User: The target is the bacterial flagellar secretion chaperone FliS: MFMYQKNLNNYKSTQILTADPGKIILMLLDGGMSFLLQASEYAEEKAYGEKANLILRTKNIILELLSSLDYENGAEISRNLREIYIFLLGELDRADLGNDVERILKCRDVLGNLRDGWSEMLDIKETAPESHAKQQAALSFSSVA

The starting minibinder is: DELSEDEKFEFYLEFGEFISEQQNETLKFIAKNDEAYERFKKALIKILIEDLSEYFPDSIPFIDELKKILEE

Structure prediction before any mutation:
């Protein structure tokens, strides 16, 4: 990537990375859902190579989320997420092998339900009193010293 | 000017450490906030018990094993 393009991409990167915490996870889930919709369309057209590539991209998202789970501070929640991720990986493999349009779309539906749950958690986090107290404490700290 | 969807996607994957940090920061918040914990747990349990059985009827034997574990 050239320096001019790199500088523009760095500006876009900064906007993405400074977005609300956790929004990157929603963007990845939305991307995976978009990939599975496209994969289902390619599978209907018997474009199985394109379908397989899109399923692989979705699996890579899920693998990244699975491999990064921390079990120290919410082991039950993290184990439930792990089971959903592992189940999806298996069903995506079965959908890919069988060129199964309906199974691709059902995997997409599961990702959508997970996205909705995650989005609700981010809404709660944004309005939590602890979050507001941290912001106020940071602003007040400079005035006390 | 604007990144393509493929370029955005590759960009996000290159920031794997950032993805890990964002997922686990939110999970840490959920673990410490009773409302968030119960609501997220309920959402995940609904997926595991209800949605998977509805969406994947030929996988019910695996799902029934998961249900037994979750009931413990």
């Amino acid at each position: 990537m050239f320096m001019y393009q790199k500088n523009l991409n760095n500006y876009k990167s900064t906007q993405i990375l400074t977005a609300d915490p956790g929004k990157i996870i929603l963007m990845l889930l939305d991307g995976g859902m978009s990939f599975l919709l496209q994969a289902s369309e390619y599978a209907e057209e018997k474009a199985y190579g394109e379908k397989a590539n899109l399923i692989l991209r979705t699996k890579n998202i899920i693998l990244e989320l699975l491999s990064s789970l921390d079990y120290e501070n919410g082991a039950e929640i993290s184990r439930n997420l792990r089971e959903i991720y592992i189940f999806l990986l298996g069903e995506l493999d079965r959908a890919d092998l069988g060129n199964d349009v309906e199974r691709i779309l059902k995997c997409r539906d599961v990702l959508g339900n997970l996205r909705d749950g995650w989005s609700e958690m981010l809404d709660i986090k944004e309005t939590a009193p602890e979050s507001h107290a941290k912001q106020q404490a940071a602003l007040s700290f400079s005035s006390v010293a | 000017d604007e990144l393509s969807e493929d370029e955005k996607f590759e960009f996000y994957l290159e920031f794997g450490e950032f993805i890990s940090e964002q997922q686990n920061e939110t999970l840490k918040f959920i673990a410490k906030n009773d409302e968030a914990y119960e609501r997220f747990k309920k959402a995940l349990i609904k997926i595991l018990i209800e949605d998977l059985s509805e969406y994947f009827p030929d996988s019910i034997p695996f799902i029934d094993e998961l249900k037994k574990i979750l009931e413990e």

Structures and outcomes here all come from computer prediction, with nothing measured in an assay.

What does I49K/L66I do to the binder?

Expert: Predicted affinity rises, and this becomes the running best. Position 49 has no lasting target contact before or after, and Ile66 rests against the target's Glu83 as leucine did. Binder Leu44 newly reaches the target's Ile77, but the contacts offer little explanation.

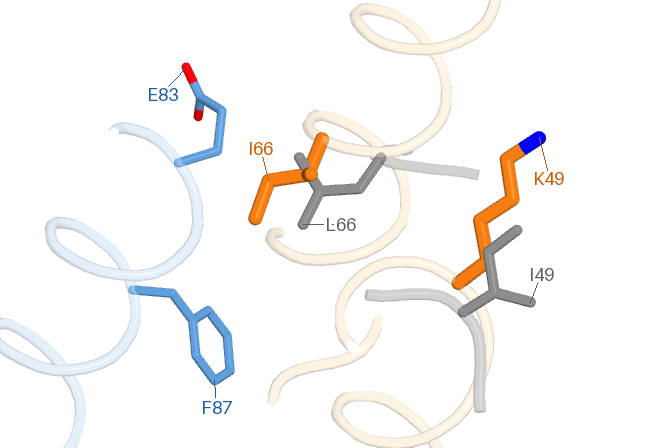
L66I and I49K with target Glu83 and Phe87, old side chains in gray, new ones in orange and target residues in blue. The close-ups each come from a single predicted structure, whose polar contacts are dashed; the description keeps to bonds found in a majority of the models.

User: What about E10P/A36V?

Expert: The predicted effect is negative. Position 10 stays clear of the target, while Val36 only grazes the target's Met121 and Ile124, where alanine sat against Ile124. Proline may disturb the first helix, or the branched valine may fit poorly.

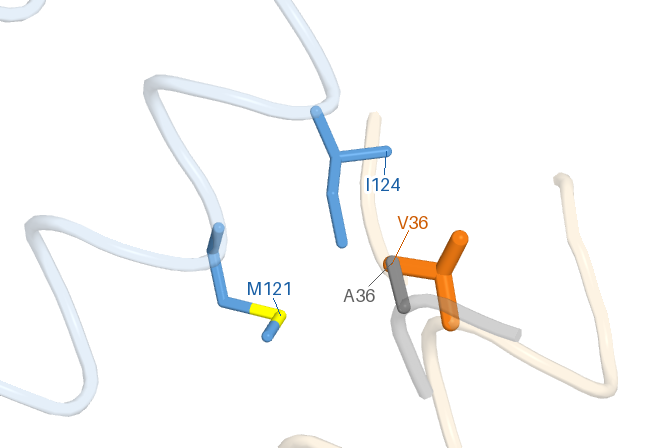
A36V with target Met121 and Ile124.

User: And Q22A/E25D/A43N/S59Q?

Expert: This set is predicted to boost binding and becomes the running best. Binder Asn43 adds a hydrogen bond to the backbone of target Asn113. Ala22 keeps glutamine's contacts with target Pro21 and Ile24, and Asp25 also meets Pro21. Gln59 stays against target Phe87, trading serine's hydrogen bond to Glu91 for packing. Binder Phe9 also gains the target's Met27, Leu28 and Gly31. No single mutation can take the credit.

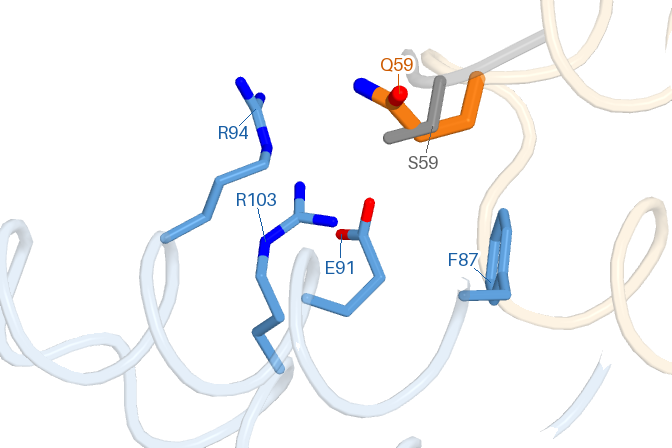
S59Q with target Phe87, Glu91, Arg94 and Arg103.

User: How does F9D/Y37F compare?

Expert: Predicted affinity falls. Binder Phe9 covered a hydrophobic patch of target Met27, Leu28, Gly31, Phe35 and Ile61, whereas aspartate just brushes Phe35. A small, charged group is probably a poor match there. Phe37 also lacks tyrosine's hydrogen bond to target Glu76, so either mutation could contribute.

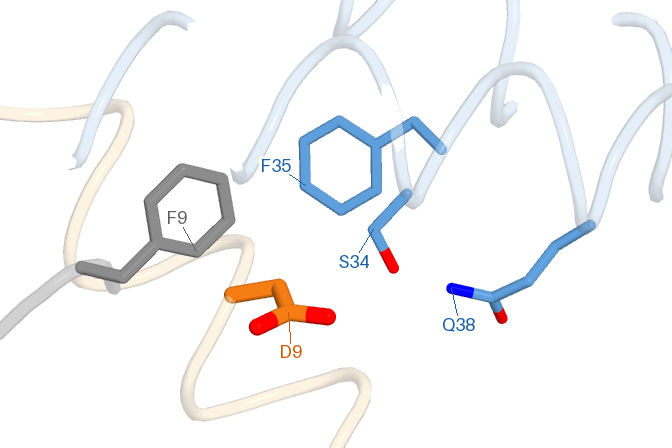
F9D, with the old binder laid onto the new pose, near target Ser34, Phe35 and Gln38.

User: What happens with T26M/I69V?

Expert: Predicted affinity holds about steady, so the running best stays. Binder Thr26 touched target Trp118, and the longer methionine also reaches Pro21, Gly22, Ile25, Met121 and Lys125. Position 69 remains off the interface. The wider contact brings no evident gain.

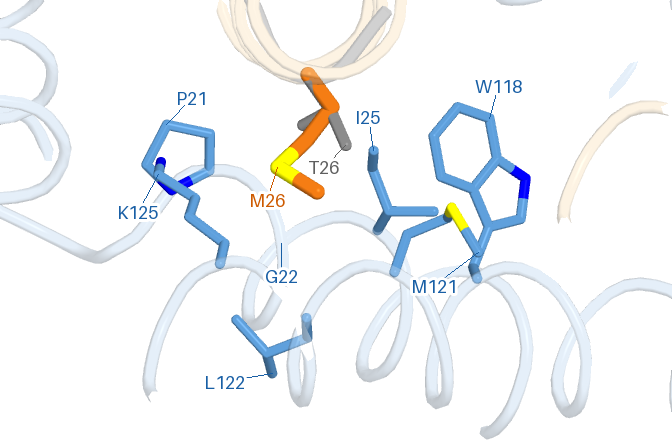
T26M with target Pro21, Ile25, Trp118, Met121 and Lys125.

User: And T26M as part of Q23V/T26M?

Expert: The predicted effect is neutral. Binder Gln23 formed hydrogen bonds with target Ser68, Tyr85 and the Leu65 backbone. Valine gives these up and lies against Ile25, Ser68 and Leu69. That polar network therefore seems replaceable by hydrophobic contact, at least with Met26 nearby.

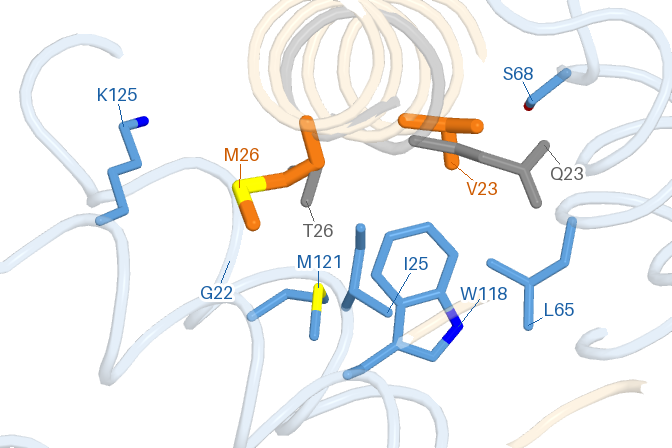
Q23V and T26M with target Ile25, Leu65, Ser68, Trp118 and Met121.

User: What does N24D/E35R do?

Expert: It performs about like the running best in silico. Binder Asp24 loses asparagine's hydrogen bonds to the backbone of target Ser68 and Asp70, and puts a negative charge near Asp70. Arg35 touches target Ile124 as glutamate did. The contacts don't show why the apparent repulsion is tolerated.

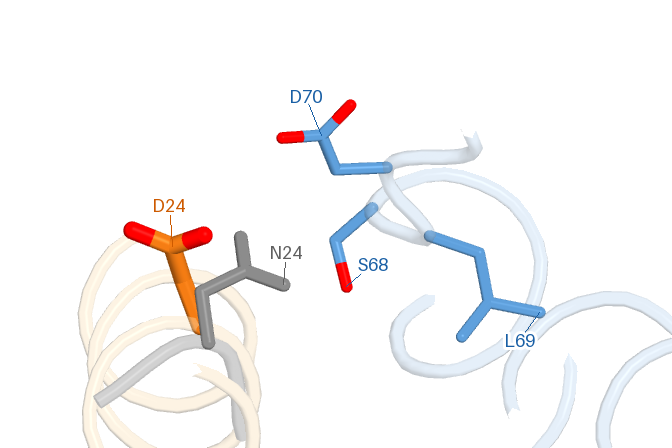
N24D with target Ser68, Leu69 and Asp70.

User: How about Y12I/I19V/Q23V/D58E?

Expert: Predicted affinity decreases. Binder Ile12 meets target Leu28 but gives up tyrosine's contacts with Ile16, Ile24 and Met27, and Val19 no longer reaches target Leu65. Glu58 keeps the salt bridge to target Arg103, loses the one to Arg94 and approaches the like-charged Glu91. Val23 again drops glutamine's hydrogen bonds. Since that was tolerated alongside Met26, the other mutations or their combined losses are likelier causes.

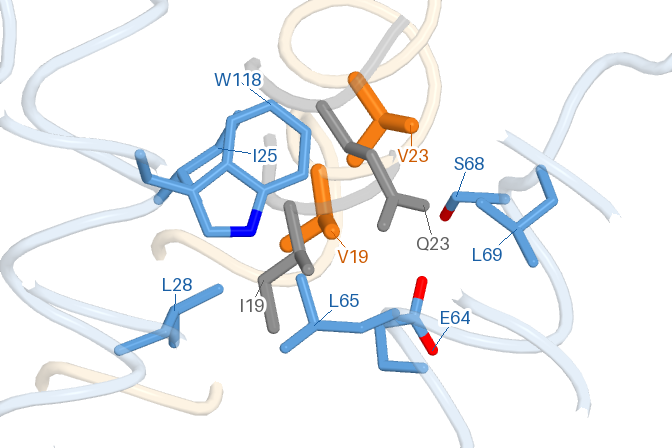
Q23V and I19V with target Ile25, Leu28, Glu64, Leu65 and Ser68.

User: What comes of D1E/Q23P/D25N/K41I?

Expert: Predicted affinity falls sharply, and the pose shifts. Binder Pro23 loses glutamine's hydrogen bonds and, unlike valine, cannot donate the backbone hydrogen bond its helix needs, which may explain the movement. Ile41 also forfeits the salt bridge to target Glu76, Asn25 leaves target Pro21, and Glu1 has no lasting contact.

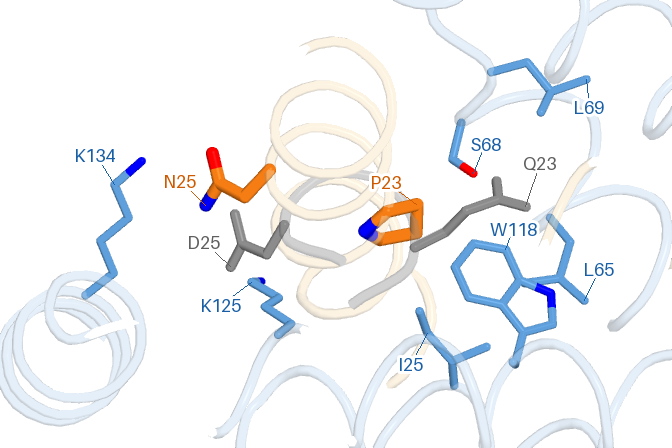
Q23P and D25N with target Ile25, Leu65, Ser68, Trp118 and Lys125.

User: And A22V/I45P?

Expert: The pair is predicted to diminish binding greatly, and its placement is too uncertain to read new contacts. Binder Ala22 sat against target Pro21 and Ile24, while Ile45 only skimmed target Asn80. The larger glutamine was accommodated at 22, so bulk alone is an unlikely cause. Proline disrupting the third helix is more plausible, though not isolated.

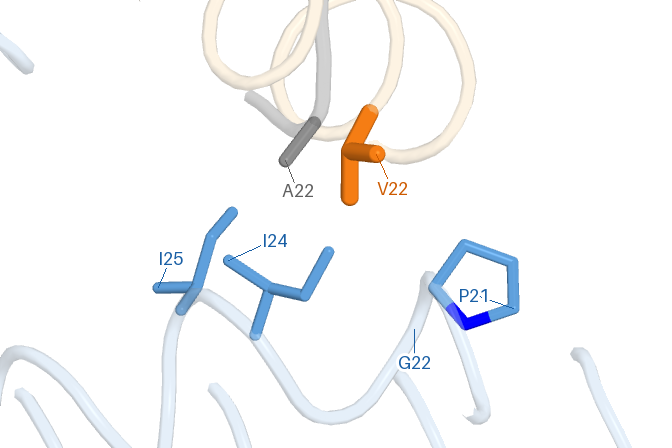
A22V with target Pro21, Gly22, Ile24 and Ile25.

User: What is the effect of L3K/A22G/N24K/Y55G?

Expert: It underperforms badly in silico. Binder Gly55 loses tyrosine's packing against target Lys106, Asp109 and Val110 and its hydrogen bond to Asn113, leaving a backbone hydrogen bond to Lys106. Lys3 replaces leucine's contacts with target Lys12 and Ile16 with a like charge near Lys12. Gly22 and Lys24 make only faint contact. The glycines may also loosen their helices, so several losses probably add up.

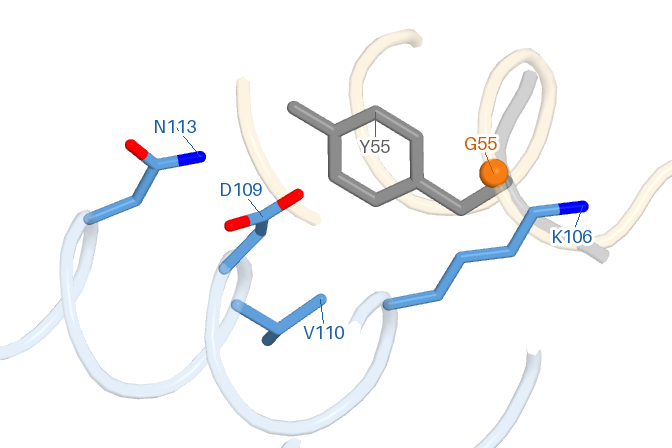
Y55G with target Lys106, Asp109, Val110 and Asn113.

User: How does F9L/A31G/Q59M/F62L fare?

Expert: Predicted affinity is essentially unchanged. Binder Leu9 still covers target Leu28, Phe35 and Ile61. Read beside the aspartate variant, this suggests the patch needs a hydrophobic side chain but not necessarily a ring. Met59 and Leu62 both stay against target Phe87, while Gly31 has less contact with target Asn73.

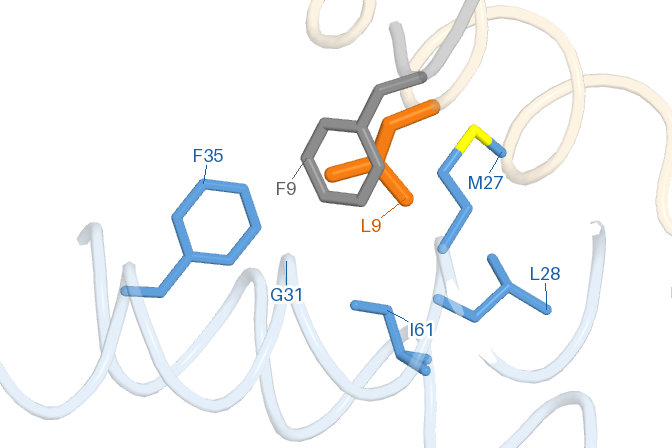
F9L with target Met27, Leu28, Gly31, Phe35 and Ile61.

User: What about D1E/Y55L/L70I/E71R?

Expert: The predicted effect is negligible. Binder Leu55 loses tyrosine's contacts with target Val110 and Asn113 but, unlike glycine, still lies along Lys106 and Asp109. A substantial side chain may be enough here. Glu1, Ile70 and Arg71 meet the target only lightly.

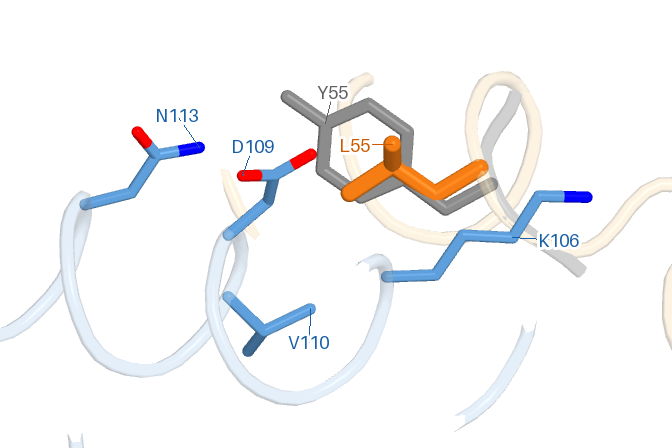
Y55L with target Lys106, Asp109, Val110 and Asn113.

User: And D51L/Q59H?

Expert: Predicted affinity decreases steeply. Binder Leu51 touches target Val110 and Asn113 but cannot make aspartate's hydrogen bond to Asn113, and binder Tyr55 loses its bond to that residue too. His59 stays on target Phe87 and hydrogen bonds to Glu91, though binder Ile63 leaves Phe87. Depriving Asn113 of these polar partners may be the cost, but histidine cannot be ruled out.

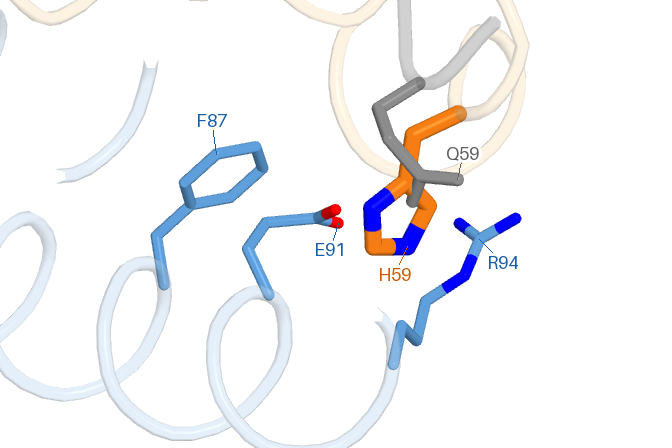
Q59H with target Phe87, Glu91 and Arg94.

User: What does K32Y/D34S change?

Expert: Predicted affinity stays level. Neither binder position holds a contact with the target before or after, which fits the lack of effect.

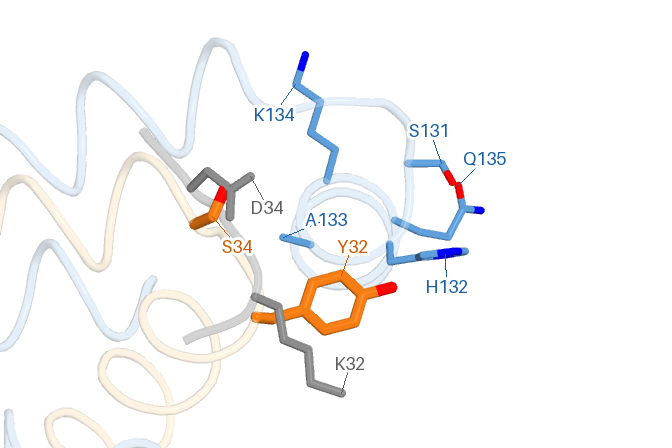
K32Y and D34S with target residues Ser131 to Gln135.

User: And D25E/F40Y?

Expert: The design roughly matches the running best in silico. Binder Glu25 keeps target Pro21 and adds a salt bridge to Lys125, perhaps too exposed to count for much. Tyr40 retains phenylalanine's contacts with target Ile77, Gly117 and Trp118, exchanging Leu81 for Met121.

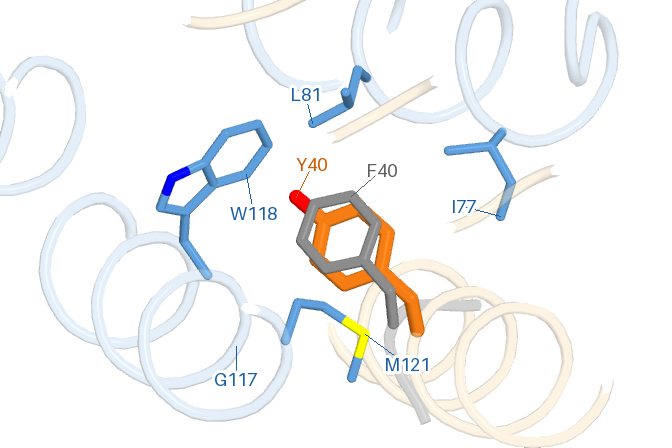
F40Y with target Ile77, Leu81, Gly117, Trp118 and Met121.

User: Which design is best overall, and what does this target want?

Expert: The best predicted design carries I49K/L66I and Q22A/E25D/A43N/S59Q, and its interface is modelled with confidence: DELSEDEKFEFYLEFGEFISEAQNDTLKFIAKNDEAYERFKKNLIKILKEDLSEYFPDQIPFIDEIKKILEE

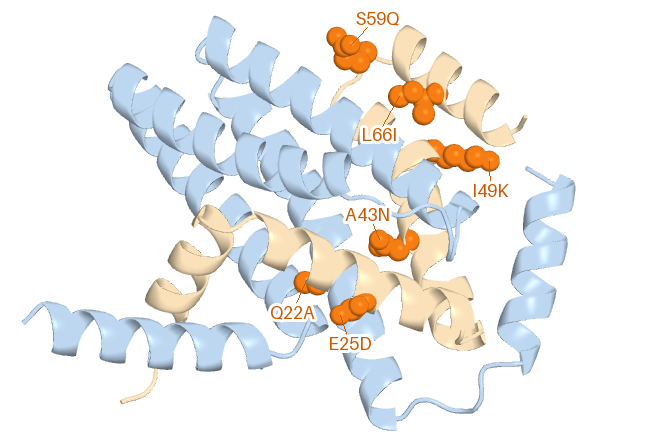
The final complex, with the target pale blue, the binder pale orange and side chains differing from the start as orange spheres.

The predictions favor broad hydrophobic coverage. Binder Phe9, Tyr12 and Ile19 cover the target surface around Met27, Leu28 and Phe35, with leucine also tolerated at 9. Binder Leu27, Phe40, Leu44 and Ile47 line the surface around target Leu81, Ile84 and Trp118, while Leu52 and Phe56 meet target Phe87 and Val110. Of this latter group only 40 is varied, and it accepts tyrosine. Position 55 appears to want a sizeable side chain, such as tyrosine or leucine.

Among polar contacts, the predictions favor keeping binder Asn43 and Asp51 at target Asn113, Tyr37 and Lys41 at target Glu76, and Asp58 between target Arg94 and Arg103. The hydrogen bonds from binder positions 23 and 24 look more negotiable.

They weigh against prolines in the helices, glycines at contact positions, a negative charge at 9 and leucine at 51. Each of these appears only alongside other mutations, so the individual penalties remain inferences.